Target, a bacterial type-4 uracil-DNA glycosylase: MQTPLDEQLEKVATLNELKQLCEHYLGSEVSKGEKFVFGEGSPQAEVMIIGEAPGVQEAKTGRPFVGNAGKLLNTLLNQIGLEREQIYISNILKTHPSGNRKPYRGEIKKELPFLLRQIELLRPKLLVLLGATALQALYDPKAKITELRGNWIEVKNLPTFVTYHPAAALRDETKKKTLEHDFSKLQERLASAV

Starting design, an 83-residue minibinder: NFFKNLDDEQLEGLFYYLGYNDEDNDEEPSESAEKLMEQVMEKVAEIWDKNVELQAKIFKVYKESIDDKEKFKKELREFIASQ

The site centered on a target loop running from Ser98 to Tyr104, followed by Arg105. The binder's first two helices and the loop between them lay along this stretch, and that binder loop also reached the target's Ala132 and Ile145. The binder's third helix rested against the target's Asn68, Leu170 and Arg171.

All structures and binding outcomes described here were computed, and none was measured in a laboratory. Each variant was built on the best design so far, called the template, and compared with it. Changes always refer to binder residues.

## Variant 1: positions 28 and 49

Changing Glu28 to Leu and Asp49 to Asn was predicted to make binding worse. Glu28, in the binder's loop, had lain against the target's Tyr104 and Arg105, forming a salt bridge and a hydrogen bond with the arginine. Asp49, on helix 2, had touched the target's Val56 and hydrogen-bonded to Asn100. Each change removed a negative charge, but the variant had no reliable pose to show which mattered. The starting design remained the template.

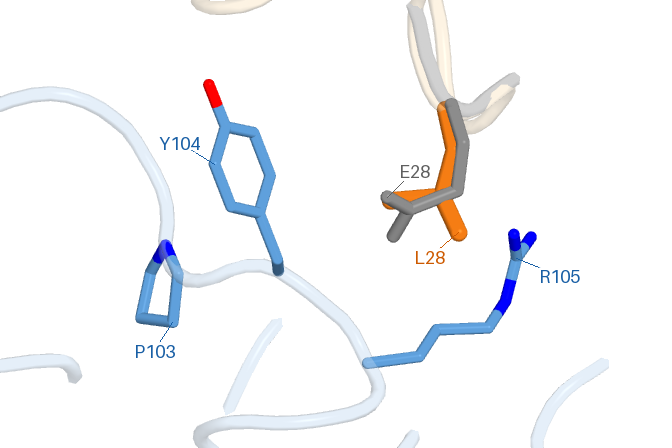
Glu28 to Leu, overlaid on the template's pose near target Pro103, Tyr104 and Arg105, with the old side chain gray, the new one orange and target residues blue. These views use one predicted model apiece and draw its polar contacts as dashes; the description keeps to bonds found in a majority of the models.

## Variant 2: positions 25 and 59

With Asn25 to Tyr and Phe59 to Leu, the design scored about level with the template. Loop position 25 bonded to the target's Lys102 through its own backbone, which tyrosine could do equally well. On helix 3, leucine did not maintain the phenylalanine's contact with target Arg171, and binder Val52 slipped off target Asn68. Neither change was kept.

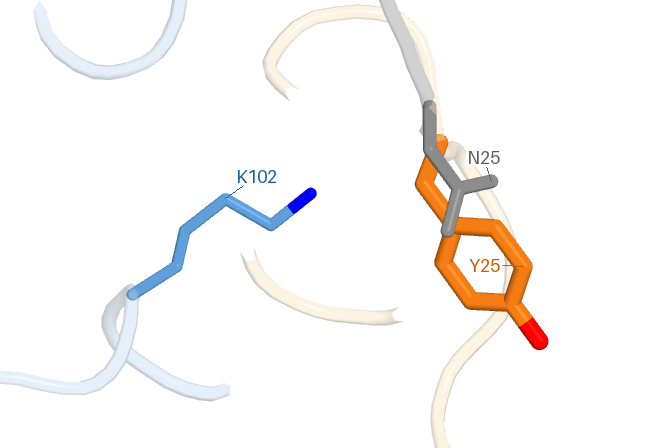
Asn25 to Tyr, shown with target Lys102.

## Variant 3: positions 41 and 59

Met41 to Glu, together with Phe59 to Tyr, was predicted to bind far better. Methionine on helix 2 had only rested on the target's Gly99. Glutamate kept that contact and added packing and a hydrogen bond with Ser98, plausibly a better match for this polar loop. Tyr59 lay on target Arg171 as phenylalanine had.

Elsewhere, the binder's Asn21 gained a backbone hydrogen bond to target Arg171, and its Asp26 engaged target Gln136 and Lys144, while its Asp49 left Val56 and Asn100. Both changes entered the template.

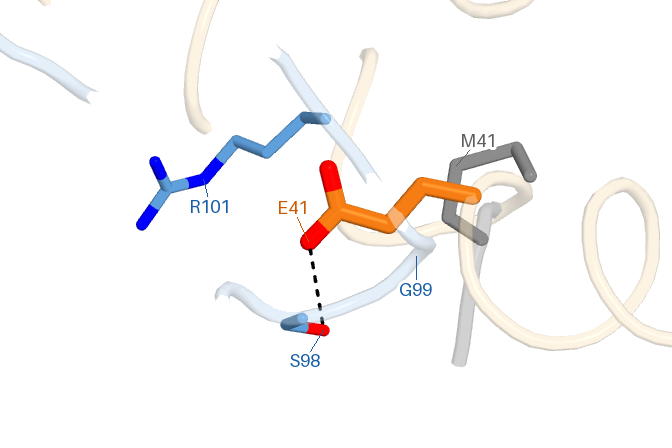
Met41 to Glu, shown with target Ser98, Gly99 and Arg101.

## Variant 4: positions 55 and 59

The calculation strongly disfavored Gln55 to Leu combined with Tyr59 to His. The original residues, a turn apart on helix 3, had both pressed against target Arg171. Losing an amide and shrinking a ring may have left that arginine poorly supported, although the variant could not be placed with confidence. The template stood.

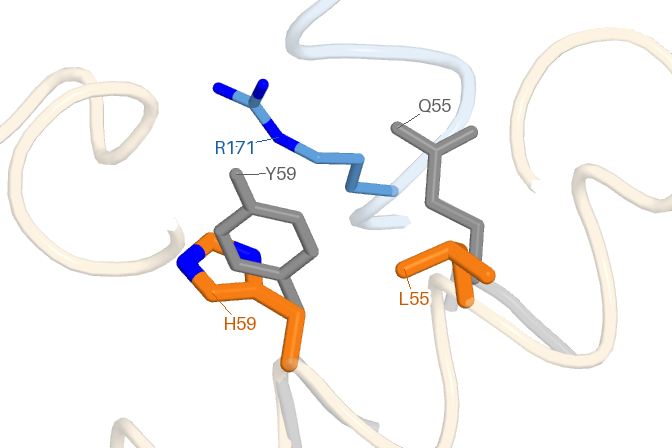
Gln55 to Leu and Tyr59 to His, overlaid on the template's pose beside target Arg171.

## Variant 5: positions 17 and 24

Tyr17 to Thr with Asp24 to Tyr scored far below the template. Tyr17 had reached from helix 1 to hydrogen-bond with the backbone of target Gly99, a distance threonine is probably too short to span. Asp24, in the loop, had only grazed target Ile145 and Thr146, where a large ring might have been crowded. No dependable pose emerged to separate these explanations, and both changes were dropped.

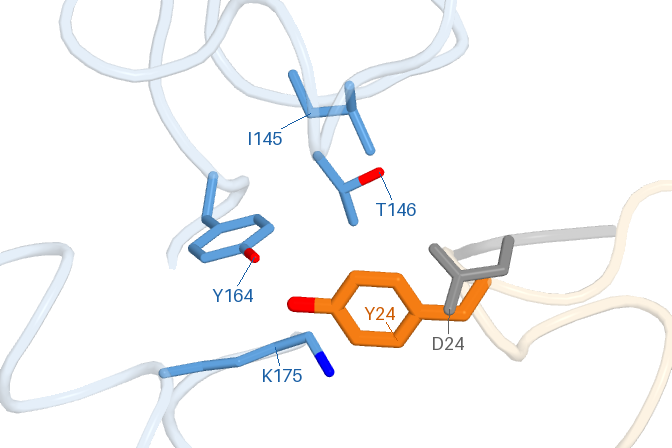
Asp24 to Tyr, overlaid on the template's pose near target Ile145, Thr146, Tyr164 and Lys175.

## Variant 6: position 20

Tyr20 to Glu alone made the modelled interaction far weaker. This helix 1 tyrosine had packed against the target's Lys102 and Tyr104 and hydrogen-bonded to the Pro103 backbone, while its own backbone bonded to Lys102. With glutamate, the binding pose became uncertain. Despite the nearby lysine, a negative charge apparently could not replace the ring's broad surface and hydroxyl. Tyr20 was retained.

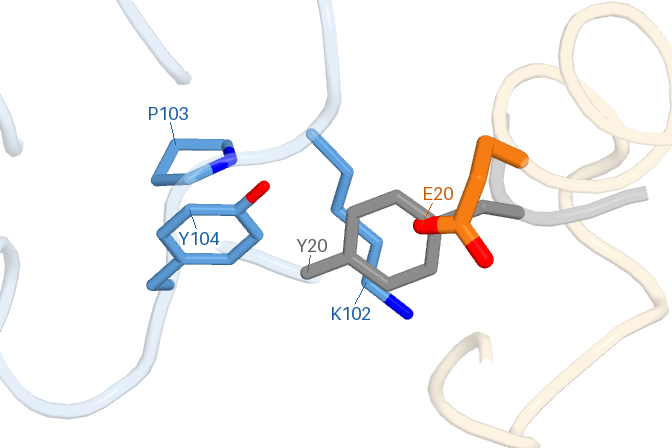
Tyr20 to Glu, shown with target Lys102, Pro103 and Tyr104.

## Variant 7: positions 20 and 45

The pair Tyr20 to Trp and Ala45 to Tyr was predicted to bind worse. Tryptophan preserved the packing on target Lys102 and Tyr104, but hydrogen-bonded to the backbone of Lys102 in place of Pro103. On helix 2, Tyr45 kept alanine's contacts with target Gly99 and Asn100, bonded to Asn100 and reached Val56.

However, binder Asp26 lost its bond to target Gln136, and binder Val52 lost contact with Asn68. The added bulk may have shifted the binder at the expense of these distant contacts. Neither change was adopted.

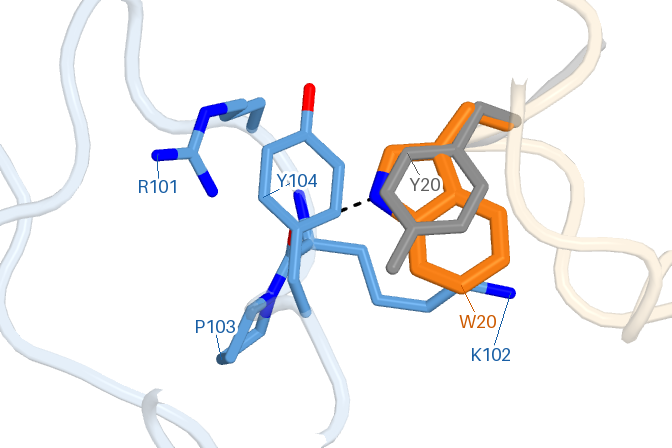
Tyr20 to Trp, shown with target Arg101, Lys102, Pro103 and Tyr104.

## Variant 8: position 55

On its own, Gln55 to Trp was heavily disfavored by the calculation. Glutamine had fitted against target Arg171, and the tryptophan variant found no convincing pose. Aromatic rings often stack well on arginine, so the likely trouble was that this spot lacked room for a large, rigid side chain or needed a more polar one. Gln55 stayed.

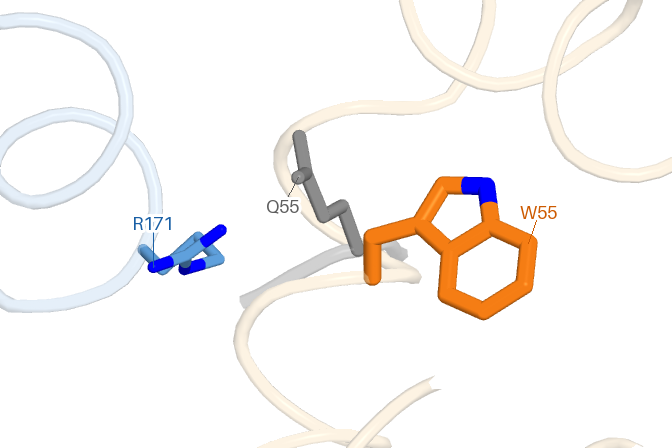
Gln55 to Trp, overlaid on the template's pose beside target Arg171.

## Variant 9: positions 24 and 56

The modelled interaction grew stronger with Asp24 to Glu and Ala56 to Arg. Glutamate, longer by one carbon, turned a glancing contact into packing against target Thr146. Arg56 on helix 3 lay against target Arg171, as alanine had, and brought a positive charge into the neighborhood of Glu173, though no salt bridge appeared in this model. Either change could have supplied the gain, and both were carried forward.

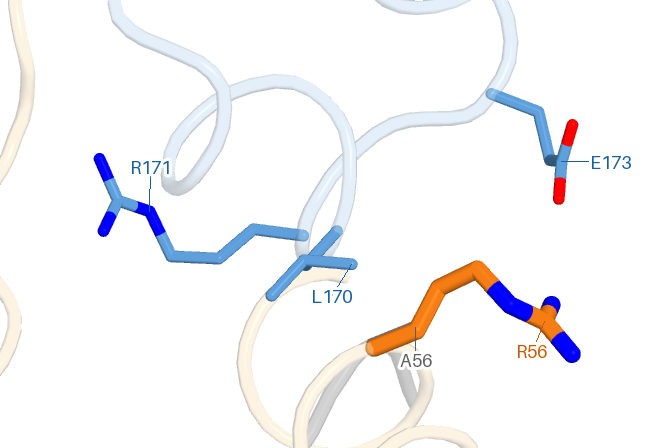
Ala56 to Arg, shown with target Leu170, Arg171 and Glu173.

## Variant 10: positions 28 and 41

Glu28 to Val plus Glu41 to Asn left predicted binding essentially unchanged. Valine gave up glutamate's hold on target Tyr104 and Arg105, only brushing the latter, and binder Pro29 also left Tyr104. Asn41 hydrogen-bonded to both the side chain and backbone of target Ser98 and still touched Gly99, while binder Glu23 gained contact with target Gly131.

This suggested that position 41 needed a hydrogen-bonding group more than a charge, and that Glu28 was replaceable, unless the two effects cancelled. The template was kept.

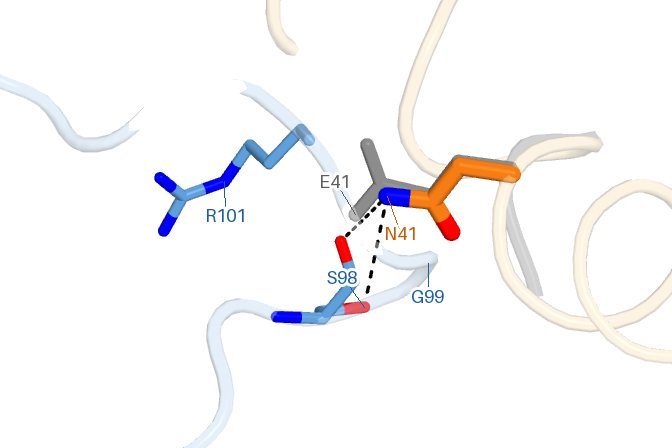
Glu41 to Asn, shown with target Ser98, Gly99 and Arg101.

## Variant 11: positions 24 and 34

The calculation had no clear preference between the template and a variant carrying Glu24 to Asp and Glu34 to Val. Both shorter side chains drew back, Asp24 from target Thr146 and Val34, on helix 2, from target Tyr104. Possibly in compensation, binder Glu23 formed a salt bridge with target Arg171, and binder Arg56 left Arg171 to pair with Glu173. A like-charge approach between binder Lys63 and target Lys175 also disappeared.

The tolerated return to Asp24 hinted that Arg56 had mattered more in variant 9, without proving it. Neither change was kept.

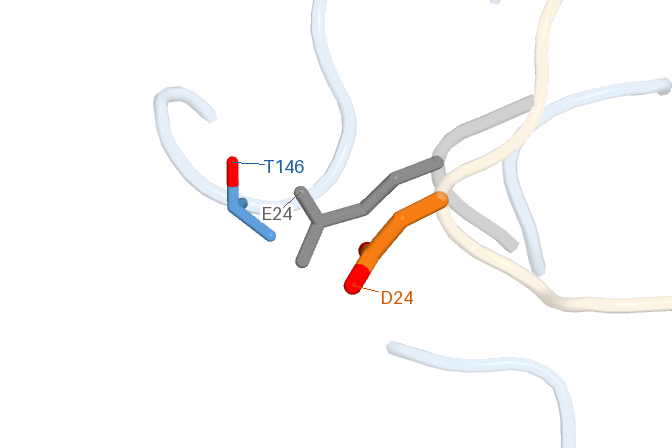
Glu24 to Asp, shown with target Thr146.

## Variant 12: positions 23 and 56

Predicted binding became far worse with Glu23 to Ser and Arg56 to Trp. Glu23 had extended from the binder's loop to hydrogen-bond with the backbone of target Ala132 and pack on Ala168, and serine probably fell short of both. Tryptophan put a bulky ring where flexible arginine had met target Arg171. Without a trustworthy pose, the cost could not be divided between them, and the template stayed as it was.

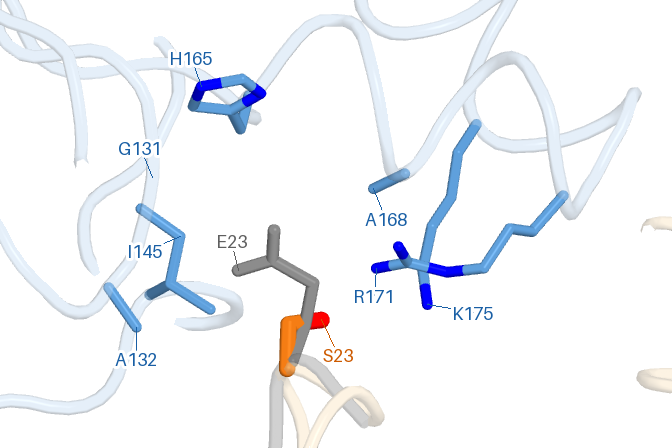
Glu23 to Ser, overlaid on the template's pose among target Gly131, Ala132, Ile145, His165, Ala168, Arg171 and Lys175.

## Variant 13: positions 55 and 59

A variant with Gln55 to Ser and Tyr59 to Glu scored far below the template. Both original residues had packed on target Arg171. Glutamate might have paired with that arginine, but no settled pose was found. As in variant 4, altering both neighbors may have removed too much of the surface that fitted it. Both changes were discarded.

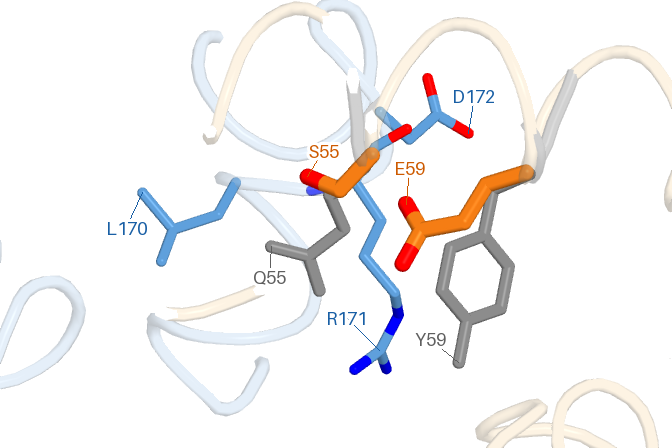
Gln55 to Ser and Tyr59 to Glu, overlaid on the template's pose near target Leu170, Arg171 and Asp172.

## Variant 14: positions 21 and 49

Asn21 to Tyr and Asp49 to Lys together weakened the modelled interaction sharply. Asn21 on helix 1 had touched target Arg101 and bonded to the Lys102 backbone, with its own backbone bonded to Arg171. Asp49 had by now made hydrogen bonds to target Gln57 and, through its backbone, Asn68. Crowding at 21 and charge reversal at 49 were both plausible causes, but the pose was too uncertain to tell. The template was unchanged.

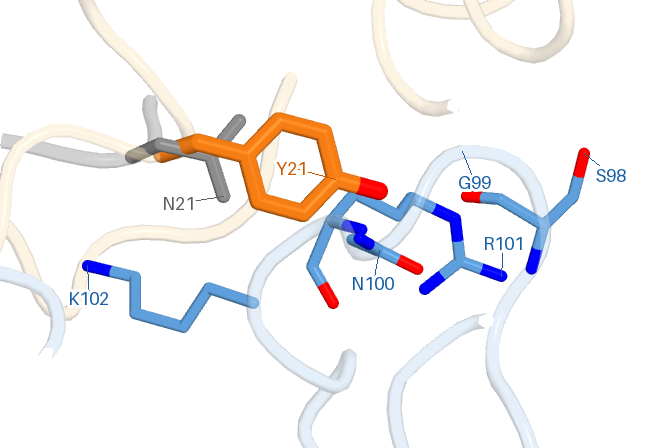
Asn21 to Tyr, overlaid on the template's pose along target Ser98, Gly99, Asn100, Arg101 and Lys102.

## Variant 15: position 21

Asn21 to Glu was predicted to bind about as well as the template. Glutamate lost the contacts with target Arg101 and Lys102 but kept the backbone bond to Arg171. The backbone of binder Asp22 picked up Lys102, binder Arg56 paired with target Glu173, and binder Lys63 moved away from target Lys175. The asparagine side chain therefore seemed dispensable, though it remained in the template.

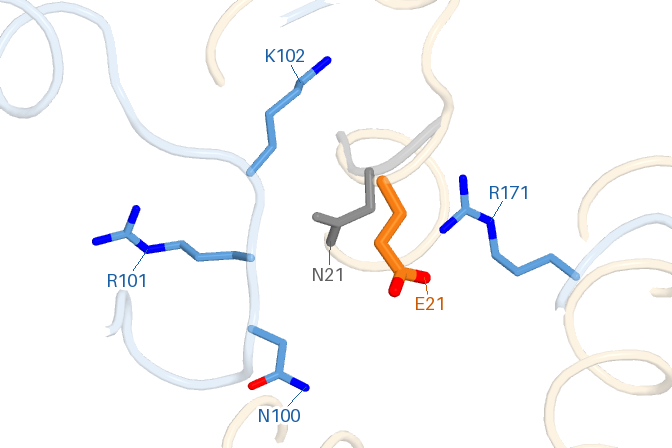
Asn21 to Glu, shown with target Asn100, Arg101, Lys102 and Arg171.

## Variant 16: position 59

Reverting Tyr59 to Phe made no appreciable difference to the modelled interaction. Either ring packed on target Arg171. Binder Tyr17 gained contact with target Arg101, and binder Lys63 again withdrew from target Lys175. Since the hydroxyl added little here, Glu41 was the likelier source of the large gain in variant 3. Tyr59 stayed in place.

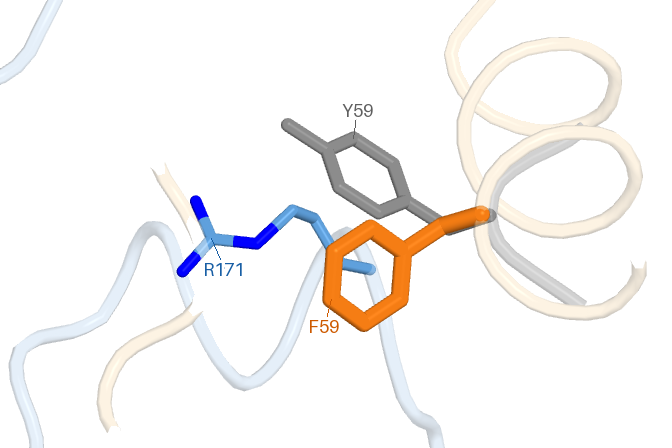
Tyr59 to Phe, shown with target Arg171.

## Variant 17: positions 23 and 59

The calculation placed Glu23 to Met with Tyr59 to Met far below the template, and gave it no reliable pose. Methionine has roughly glutamate's reach but is a poor hydrogen-bond partner for the backbone of target Ala132. At 59 it removed the ring from target Arg171. Because leucine had been tolerated there in variant 2, albeit in an earlier template, position 23 was the stronger suspect. Neither change was kept.

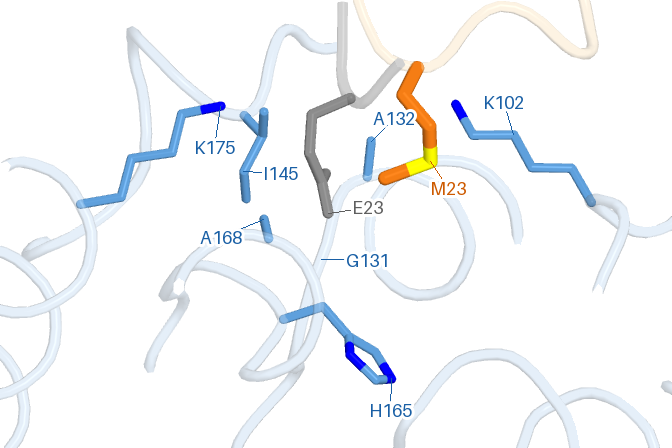
Glu23 to Met, shown with target Lys102, Gly131, Ala132, Ile145, His165, Ala168 and Lys175.

## Variant 18: position 34

Glu34 to Lys was favored by the calculation. Lysine on helix 2 packed against target Tyr104 as glutamate had, and binder Tyr17 gained contact with target Arg101. A long, positively charged side chain can sit well on an aromatic face, but the contacts did not clearly explain the improvement. Lys34 joined the template.

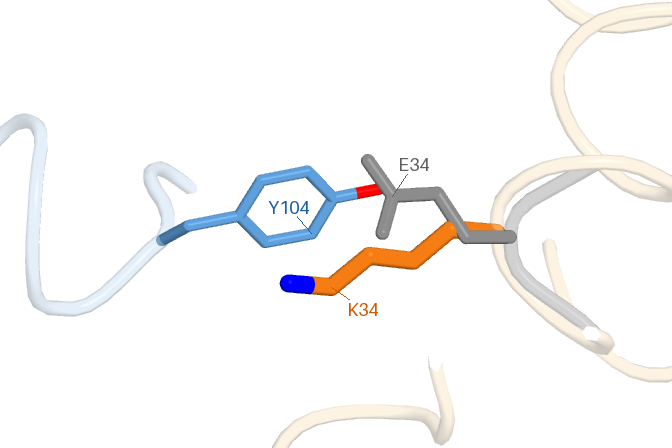
Glu34 to Lys, shown with target Tyr104.

## The resulting design

Variant 18 was the best design overall, predicted to bind far better than the start and with a confidently modelled interface. It carried Asp24 to Glu, Glu34 to Lys, Met41 to Glu, Ala56 to Arg and Phe59 to Tyr. In its model, binder Glu24 and Arg56 formed salt bridges with target Lys175 and Glu173, respectively.

Final sequence: NFFKNLDDEQLEGLFYYLGYNDEENDEEPSESAKKLMEQVEEKVAEIWDKNVELQRKIYKVYKESIDDKEKFKKELREFIASQ

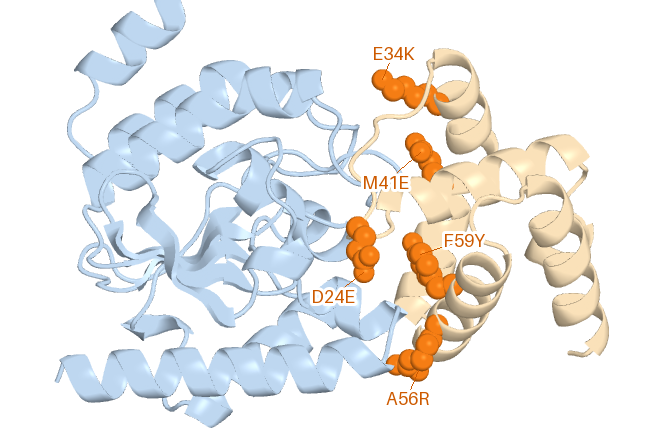
The final complex, with the target pale blue, the binder pale orange and side chains that differ from the start as orange spheres.

## What the target wants

Along the target's Ser98 to Arg105 stretch, the predictions favored tyrosine at binder position 20 and a polar hydrogen-bond partner for Ser98 at 41, either glutamate or asparagine. Lysine was preferred to glutamate at 34, against Tyr104. Around target Arg171, they favored glutamine at 55, arginine at 56 and either tyrosine or phenylalanine at 59. Binder Tyr17, Glu23 and Asp49 also appeared worth preserving, although they were only ever changed alongside other residues. Positions 21, 24, 25 and 28 each accepted some substitution.

The clearest changes to avoid were glutamate at 20 and tryptophan at 55, each strongly disfavored by itself. More tentatively, the predictions argued against bulky rings at 21, 24, 45 and 56, and against replacing 55 and 59 together.